# Binding a helical patch on a polyketide cyclase/dehydrase

The surface our binder covers consists of helices and neighboring loops on a polyketide cyclase/dehydrase from Actinomycetes. The binder is a 67-residue minibinder with three helices. Nothing here is measured in a laboratory: all structures and outcomes are computed.

Target: MPRSILLTRSTILTRTPAEVFTPTLVLPLPALFSTWFGPIPPIREVVDQTGDWQHAGQTRTIKLSGGGQMTERLIEVSEPTRFRYQLSDVTGAIAPLAASIDGEWRFEPSNAGTTVTWQWEIHAKNVVSGLILPVFGKLWNGYADRALTRLGSLVT

Starting binder: DIAEVFSGMSKEEKKKELKDLLFAIAAAAEFIYRNGGGDDFDDDEDDEDIEKLRRVKEELLEILKSQ

Computed backbone of the complex, before any changes:
Amino acid sequence: MPRSILLTRSTILTRTPAEVFTPTLVLPLPALFSTWFGPIPPIREVVDQTGDWQHAGQTRTIKLSGGGQMTERLIEVSEPTRFRYQLSDVTGAIAPLAASIDGEWRFEPSNAGTTVTWQWEIHAKNVVSGLILPVFGKLWNGYADRALTRLGSLVT
Amino acid sequence: DIAEVFSGMSKEEKKKELKDLLFAIAAAAEFIYRNGGGDDFDDDEDDEDIEKLRRVKEELLEILKSQ
């Protein structure tokens, strides 16, 4: 069984990469993840952010409705093309699946503006988690499609 | 081997981990079941994934019963 799963969804926005990069990077997470998607809770608040969220190494704590949380560390900020982060110390009802998650947002020029891609690589916590992850991936795809649609309305 | 996930855990740690994994299976399967009901029941990937989860669930329940 694979020890990780790669999940990727994209949308097209009618703005340039330079126009959407920073608004996406610094968007308040509760605004983007504001409602439940099946068992996936919304983000209730973000606390303990170390800085302006413009530089690698910065961290913050994401608190979910229902009591779960996770630590986010910003790994790379390469304006206007991509930023990457890692989620760790994950707690809550869905958390048993993941030891860590590597997240990435890419912003690629396209004829219509920008292809915005959101990607997660989920590192399974154990062999049982690895068996569950393909099913979770189908759930995440819907979750990500909704998030990308909402991103478009928030940053354009 | 599924049983190896629990190696080295205390009895209470094993019980908690079993329950957490069973909950995660139930949540994922319920969502897919609710949202996978198109007019073609033969989406083979969804059916295989659900059946795999059912088998994993049964094995976890047997381990939990042995506690």
């Amino acid at each position: 069984m694979p020890r990780s799963i790669l999940l990727t969804r994209s949308t097209i926005l009618t703005r340039t990469p330079a126009e959407v990069f920073t608004p996406t990077l610094v968007l308040p997470l509760p605004a983007l993840f504001s409602t439940w998607f099946g068992p996936i809770p919304p983000i209730r608040e973000v606390v303990d952010q170390t800085g302006d969220w413009q530089h690698a190494g910065q961290t913050r704590t994401i608190k979910l409705s229902g009591g779960g949380q996770m630590t986010e560390r910003l790994i790379e900020v390469s304006e206007p093309t991509r930023f990457r982060y890692q989620l760790s110390d994950v707690t809550g009802a869905i958390a048993p699946l993941a030891a860590s998650i590597d997240g990435e947002w890419r912003f690629e020029p396209s004829n219509a503006g920008t292809t915005v891609t959101w990607q997660w690589e989920i590192h399974a916590k154990n062999v049982v988690s690895g068996l569950i992850l393909p099913v979770f991936g189908k759930l995440w795809n819907g979750y990500a499609d909704r998030a990308l649609t909402r991103l478009g309305s928030l940053v354009t | 081997d599924i049983a190896e996930v629990f190696s080295g855990m205390s009895k209470e740690e094993k019980k908690k981990e079993l329950k957490d994994l069973l909950f995660a299976i139930a949540a994922a399967a319920e969502f897919i079941y609710r949202n996978g009901g198109g007019d073609d029941f033969d989406d083979d990937e969804d059916d295989e994934d659900i059946e795999k989860l059912r088998r994993v669930k049964e094995e976890l329940l047997e381990i939990l019963k042995s506690q």

Mutations always belong to the binder. Each mutant is built on, and compared with, the best design so far, called the reference.

## 1. L53E

Problem: Suppose the reference acquires L53E. Which way does predicted binding move?

Solution: Sharply downward, so the reference stays. L53, in helix 3, rests against target I132 and V135; with glutamate, the binder cannot be placed reliably. Burying a charge against these hydrocarbon side chains is probably too costly.

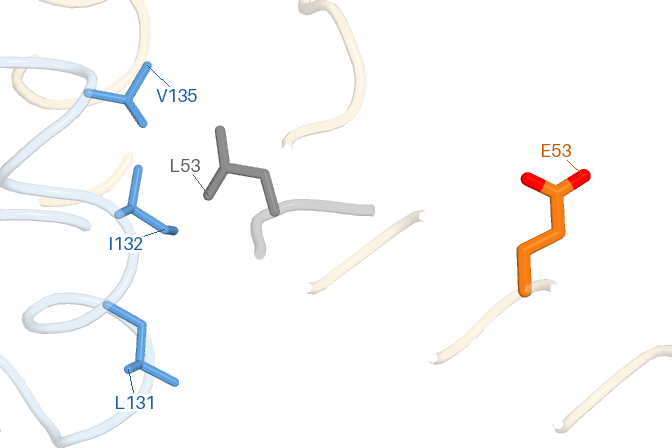
L53E laid onto the earlier design's pose near target L131, I132 and V135, with the old side chain gray, the new orange and target residues blue. These views use one predicted model apiece and draw its polar contacts as dashes; the text counts only contacts that most of the models share.

## 2. A29I, G37A

Problem: Is A29I with G37A positive, negative or null for predicted affinity?

Solution: Positive, and both mutations carry forward. Neither helix 2 position 29 nor loop position 37 holds a steady contact, before or after. Elsewhere, binder F31 trades target F37 for K138, among other shifts. The effect may be indirect; the contacts do not explain it.

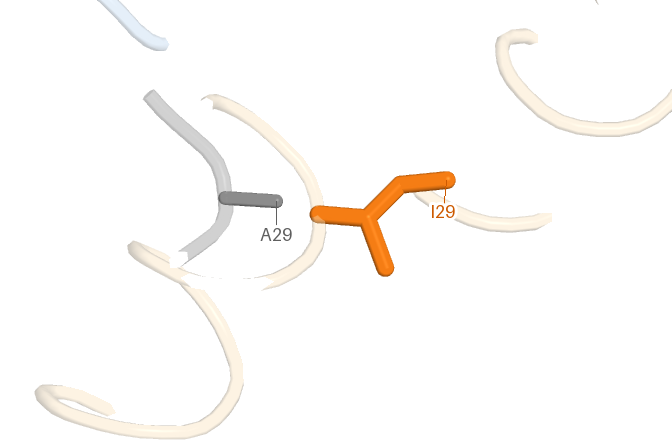
A29I, with no target residue near enough to draw.

## 3. L21F, A24L, V56I

Problem: Do L21F, A24L and V56I improve or worsen predicted binding?

Solution: They improve it, giving a new reference. In helix 2, F21 keeps leucine's contact with target V128 and adds P96 and I132. L24 meets target P39 and L97, where alanine only grazed L97 and I132. In helix 3, position 56 switches from target V128 to L131. Larger nonpolar side chains plausibly fill space better, though no single mutation can claim the gain.

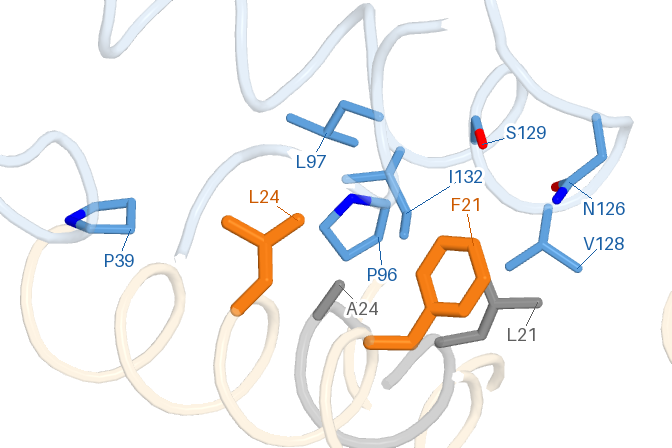
L21F and A24L among target P39, P96, L97, V128 and I132.

## 4. E17W, F21Q

Problem: If we introduce E17W and F21Q, where does predicted binding go?

Solution: Far down, with no dependable bound arrangement. Tryptophan cannot replace E17's salt bridge to target K125, and glutamine puts a polar amide where F21 meets target P96, V128 and I132. Either could be responsible.

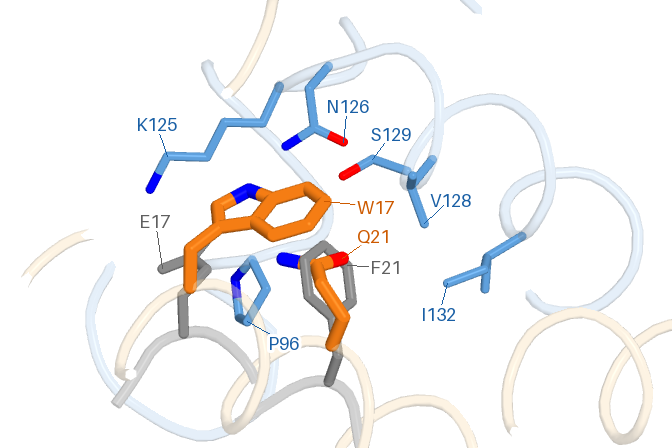
F21Q and E17W near target P96, K125, V128 and I132.

## 5. D1Q, F31W, L53I

Problem: How would you rate D1Q, F31W and L53I for predicted affinity?

Solution: Strongly negative. The previously detached first residue now brushes target V127. In helix 2, W31 keeps target F37 and L139 but loses G38, while I53 retains leucine's partners. Altered side-chain shape may matter, but these small changes hardly explain so large a drop.

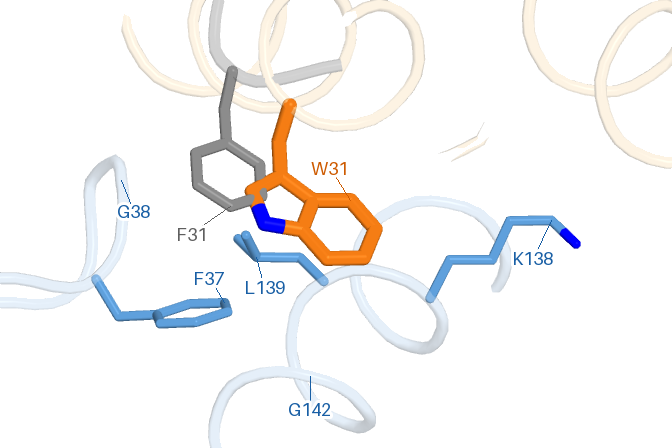
F31W beside target F37, G38 and L139.

## 6. I25T, E45D, L53F

Problem: Are I25T, E45D and L53F expected to help or harm binding?

Solution: They should harm it greatly. Threonine loosens position 25's hold on target I132, and the shorter D45 loses glutamate's salt bridge to target K138. F53 still touches target I132 and V135. Every replacement of L53 accompanies a large loss, suggesting a specific fit, although only L53E is tested alone.

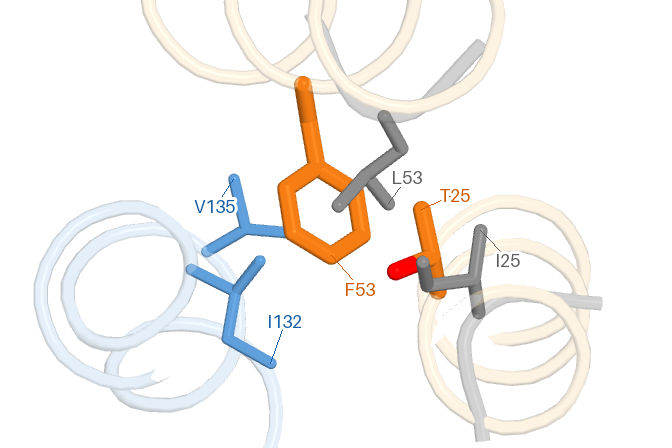
L53F and I25T beside target I132 and V135.

## 7. V5A, F21Y, D49F

Problem: Imagine adding V5A, F21Y and D49F. Which way does predicted binding shift?

Solution: Downward. In helix 1, A5 keeps target N126 but loses V128. In helix 3, F49 preserves contact with target V135 and K138 but forfeits the salt bridge. Y21 adds hydrogen bonds to target N126, S129 and the P96 backbone, yet such bonds may merely repay the cost of stripping water from a hydroxyl.

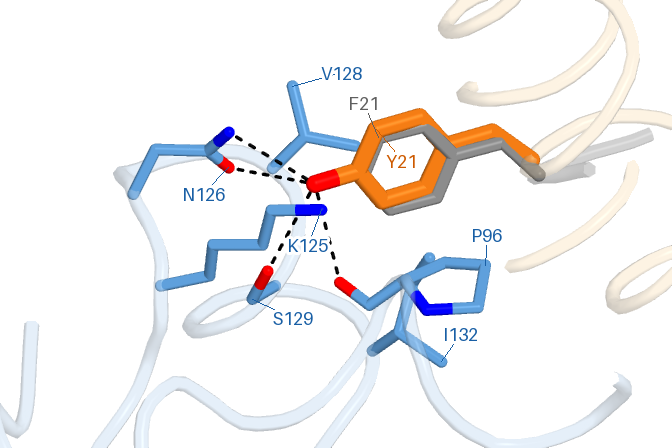
F21Y among target P96, N126, V128, S129 and I132.

## 8. A28I

Problem: Does A28I rate as positive, negative or null for computed affinity?

Solution: Positive, so it joins the reference. Alanine in helix 2 scarcely reaches target P39 and L139. Isoleucine settles against L139, and binder L24 gains target P96. This lone mutation probably fills a hydrophobic gap.

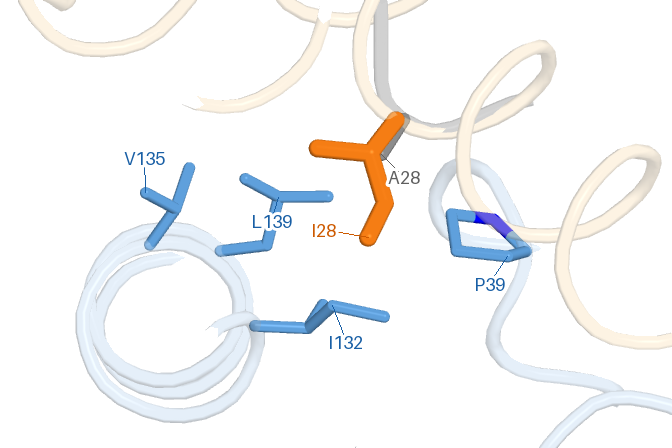
A28I near target P39, I132, V135 and L139.

## 9. F6G, A27K, F31L

Problem: Can you say whether F6G, A27K and F31L strengthen or weaken predicted binding?

Solution: They weaken it severely. Glycine removes F6's contact with target V128 and may destabilize helix 1. K27 still meets target P39, and L31 still meets target F37, G38 and L139, though with less surface than a ring offers. The blame cannot be divided.

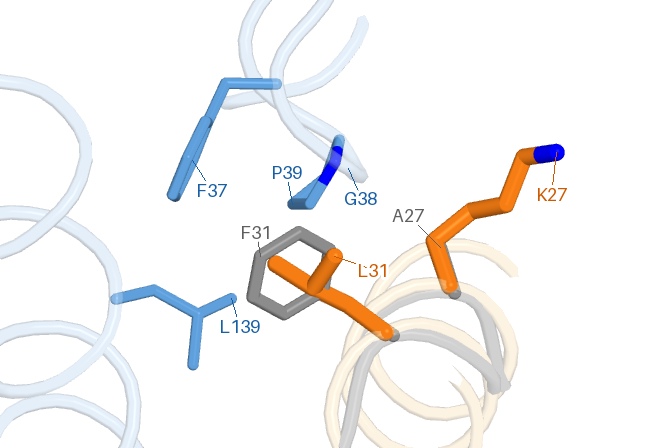
F31L and A27K near target F37, G38, P39 and L139.

## 10. D20A, F41D

Problem: Give the reference D20A and F41D. Where does predicted binding head?

Solution: It stays about level, and neither is kept. Position 20 only skims target P96 either way. Loop residue F41 leans on target K138, whereas D41 makes no lasting contact, so that ring appears dispensable.

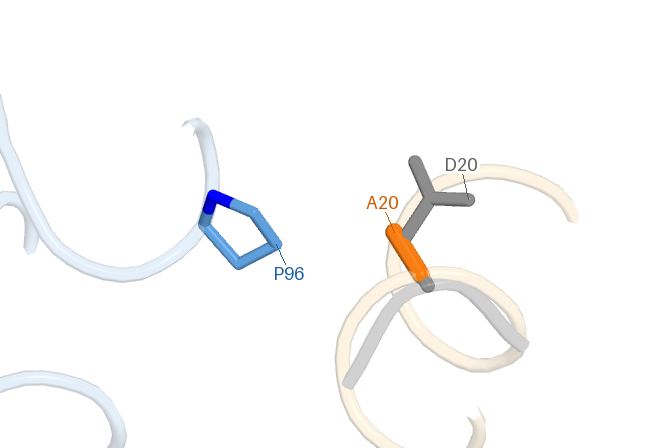
D20A beside target P96.

## 11. V5A, K52H

Problem: What rating do V5A and K52H earn for predicted affinity?

Solution: Roughly null, leaving the reference unchanged. A5 gives up target V127 and V128. In helix 3, H52 hydrogen-bonds to the backbone of target L131, a residue that lysine only brushes. The effects may cancel, or both may be small.

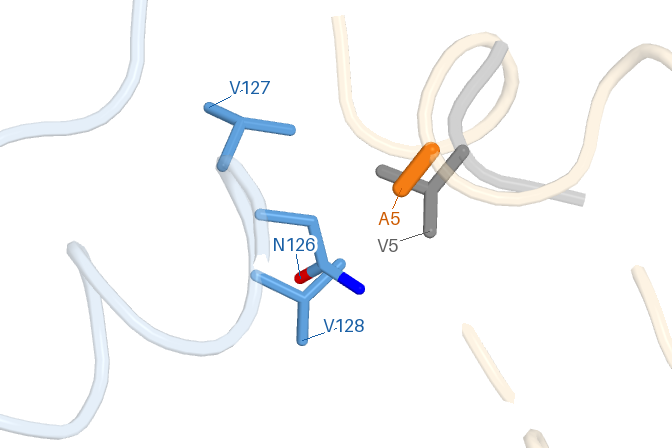
V5A beside target N126, V127 and V128.

## 12. E17Y

Problem: Does E17Y make predicted binding better or worse?

Solution: Worse. The salt bridge from helix 2 to target K125 gives way to glancing contact with K125 and N126, and binder F6 loses target V128. Together with mutant 4, this suggests that position 17 is better served by negative charge than by aromatic bulk.

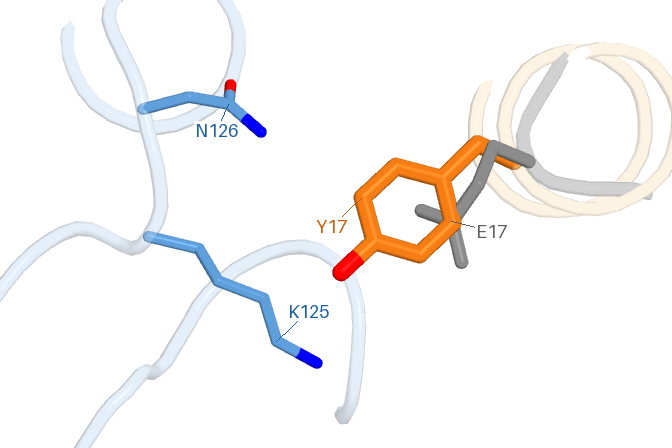
E17Y near target K125 and N126.

## 13. F41D, D49Y

Problem: Were the reference to gain F41D and D49Y, how would predicted binding respond?

Solution: Hardly at all, so we keep the reference. D41 again lets go of target K138. Y49 retains target V135 and K138, but the salt bridges from binder D49 and E45 vanish. Aromatic packing may compensate here.

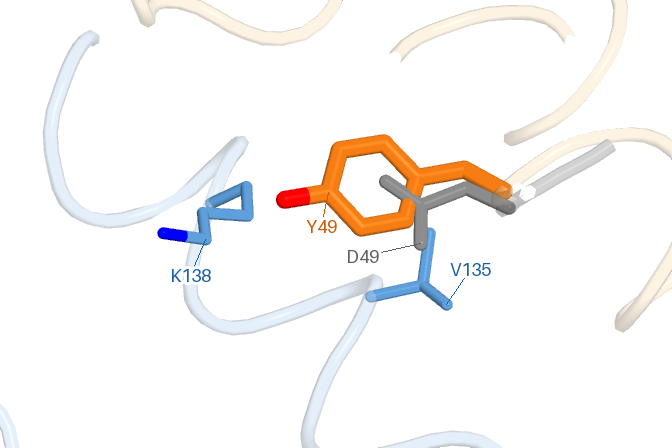
D49Y beside target V135 and K138.

## 14. L24Y

Problem: Would you call L24Y positive, negative or null for predicted affinity?

Solution: Heavily negative. Tyrosine keeps target P39 and L97, loses P96, and reaches A93 and F136. A site that accommodates leucine is probably too tight or too nonpolar for a phenol, despite the new contacts.

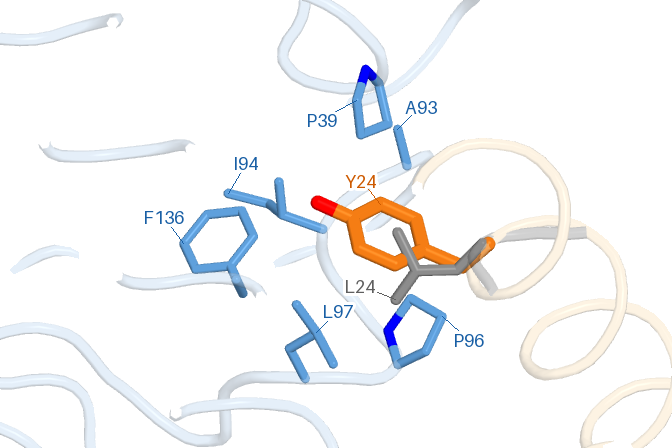
L24Y among target P39, A93, P96, L97 and F136.

## 15. D20E, I32V, F41N

Problem: Do D20E, I32V and F41N raise or lower predicted binding?

Solution: They raise it, and all are adopted. Position 20 remains marginal at target P96, as does position 32 at target V135 and L139. N41 preserves contact with target K138 and adds a hydrogen bond; binder A37 also meets that lysine, while E45 loses its salt bridge. The amide is a plausible contributor, but is never tested alone.

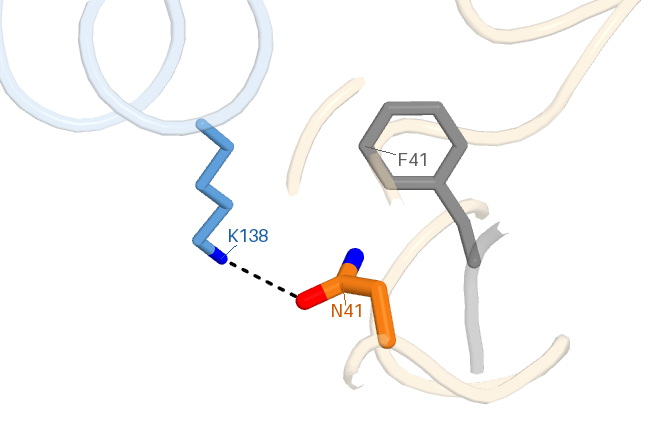
F41N beside target K138.

## 16. V5A, D49Y

Problem: Suppose we now add V5A and D49Y. Which direction does predicted binding take?

Solution: Downward. A5 again loses target V127 and V128. Y49 replaces the salt bridge to target K138 with packing, and N41 loses that lysine, although binder D39 gains a bridge to it. Both mutations appear in earlier neutral mutants, so their cost may depend on the combination or on having N41.

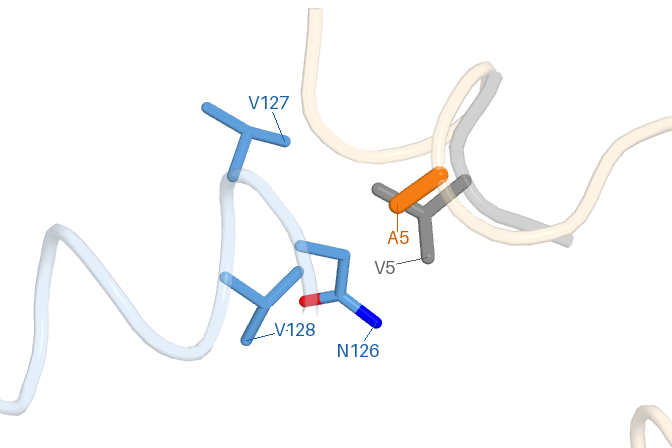
V5A near target N126, V127 and V128.

## What this target wants

Mutant 15 is the best design, predicted to bind far better than the start, with a confidently modelled interface. It carries D20E, L21F, A24L, A28I, A29I, I32V, G37A, F41N and V56I.

Final binder: DIAEVFSGMSKEEKKKELKEFLFLIAAIIEFVYRNGAGDDNDDDEDDEDIEKLRRIKEELLEILKSQ

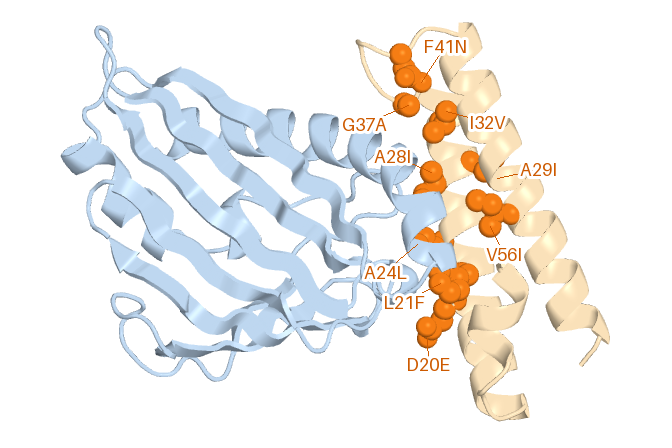
The final complex, with the target pale blue, the binder pale orange and side chains differing from the start as orange spheres.

The predictions favor a closely fitted hydrophobic center. Binder F21 covers target P96, V128 and I132; L24 meets P39, P96 and L97; I28 meets F136 and L139; and L53 meets I132 and V135. Nonpolar I2, V5, F6, I25, F31, I56 and L60 extend this binder face.

Around it, the predictions favor polar partners for the target's lysines: an acid at binder position 17 for K125, and an amide at 41 with an acid at 49 for K138, though support for that pair comes only from combined mutations.

They argue against charge at position 53, tyrosine at 24 and aromatics at 17, and less directly against polar groups at 21 or replacing F6, I25 or F31. In these models, extra bulk pays when its shape and polarity suit the space.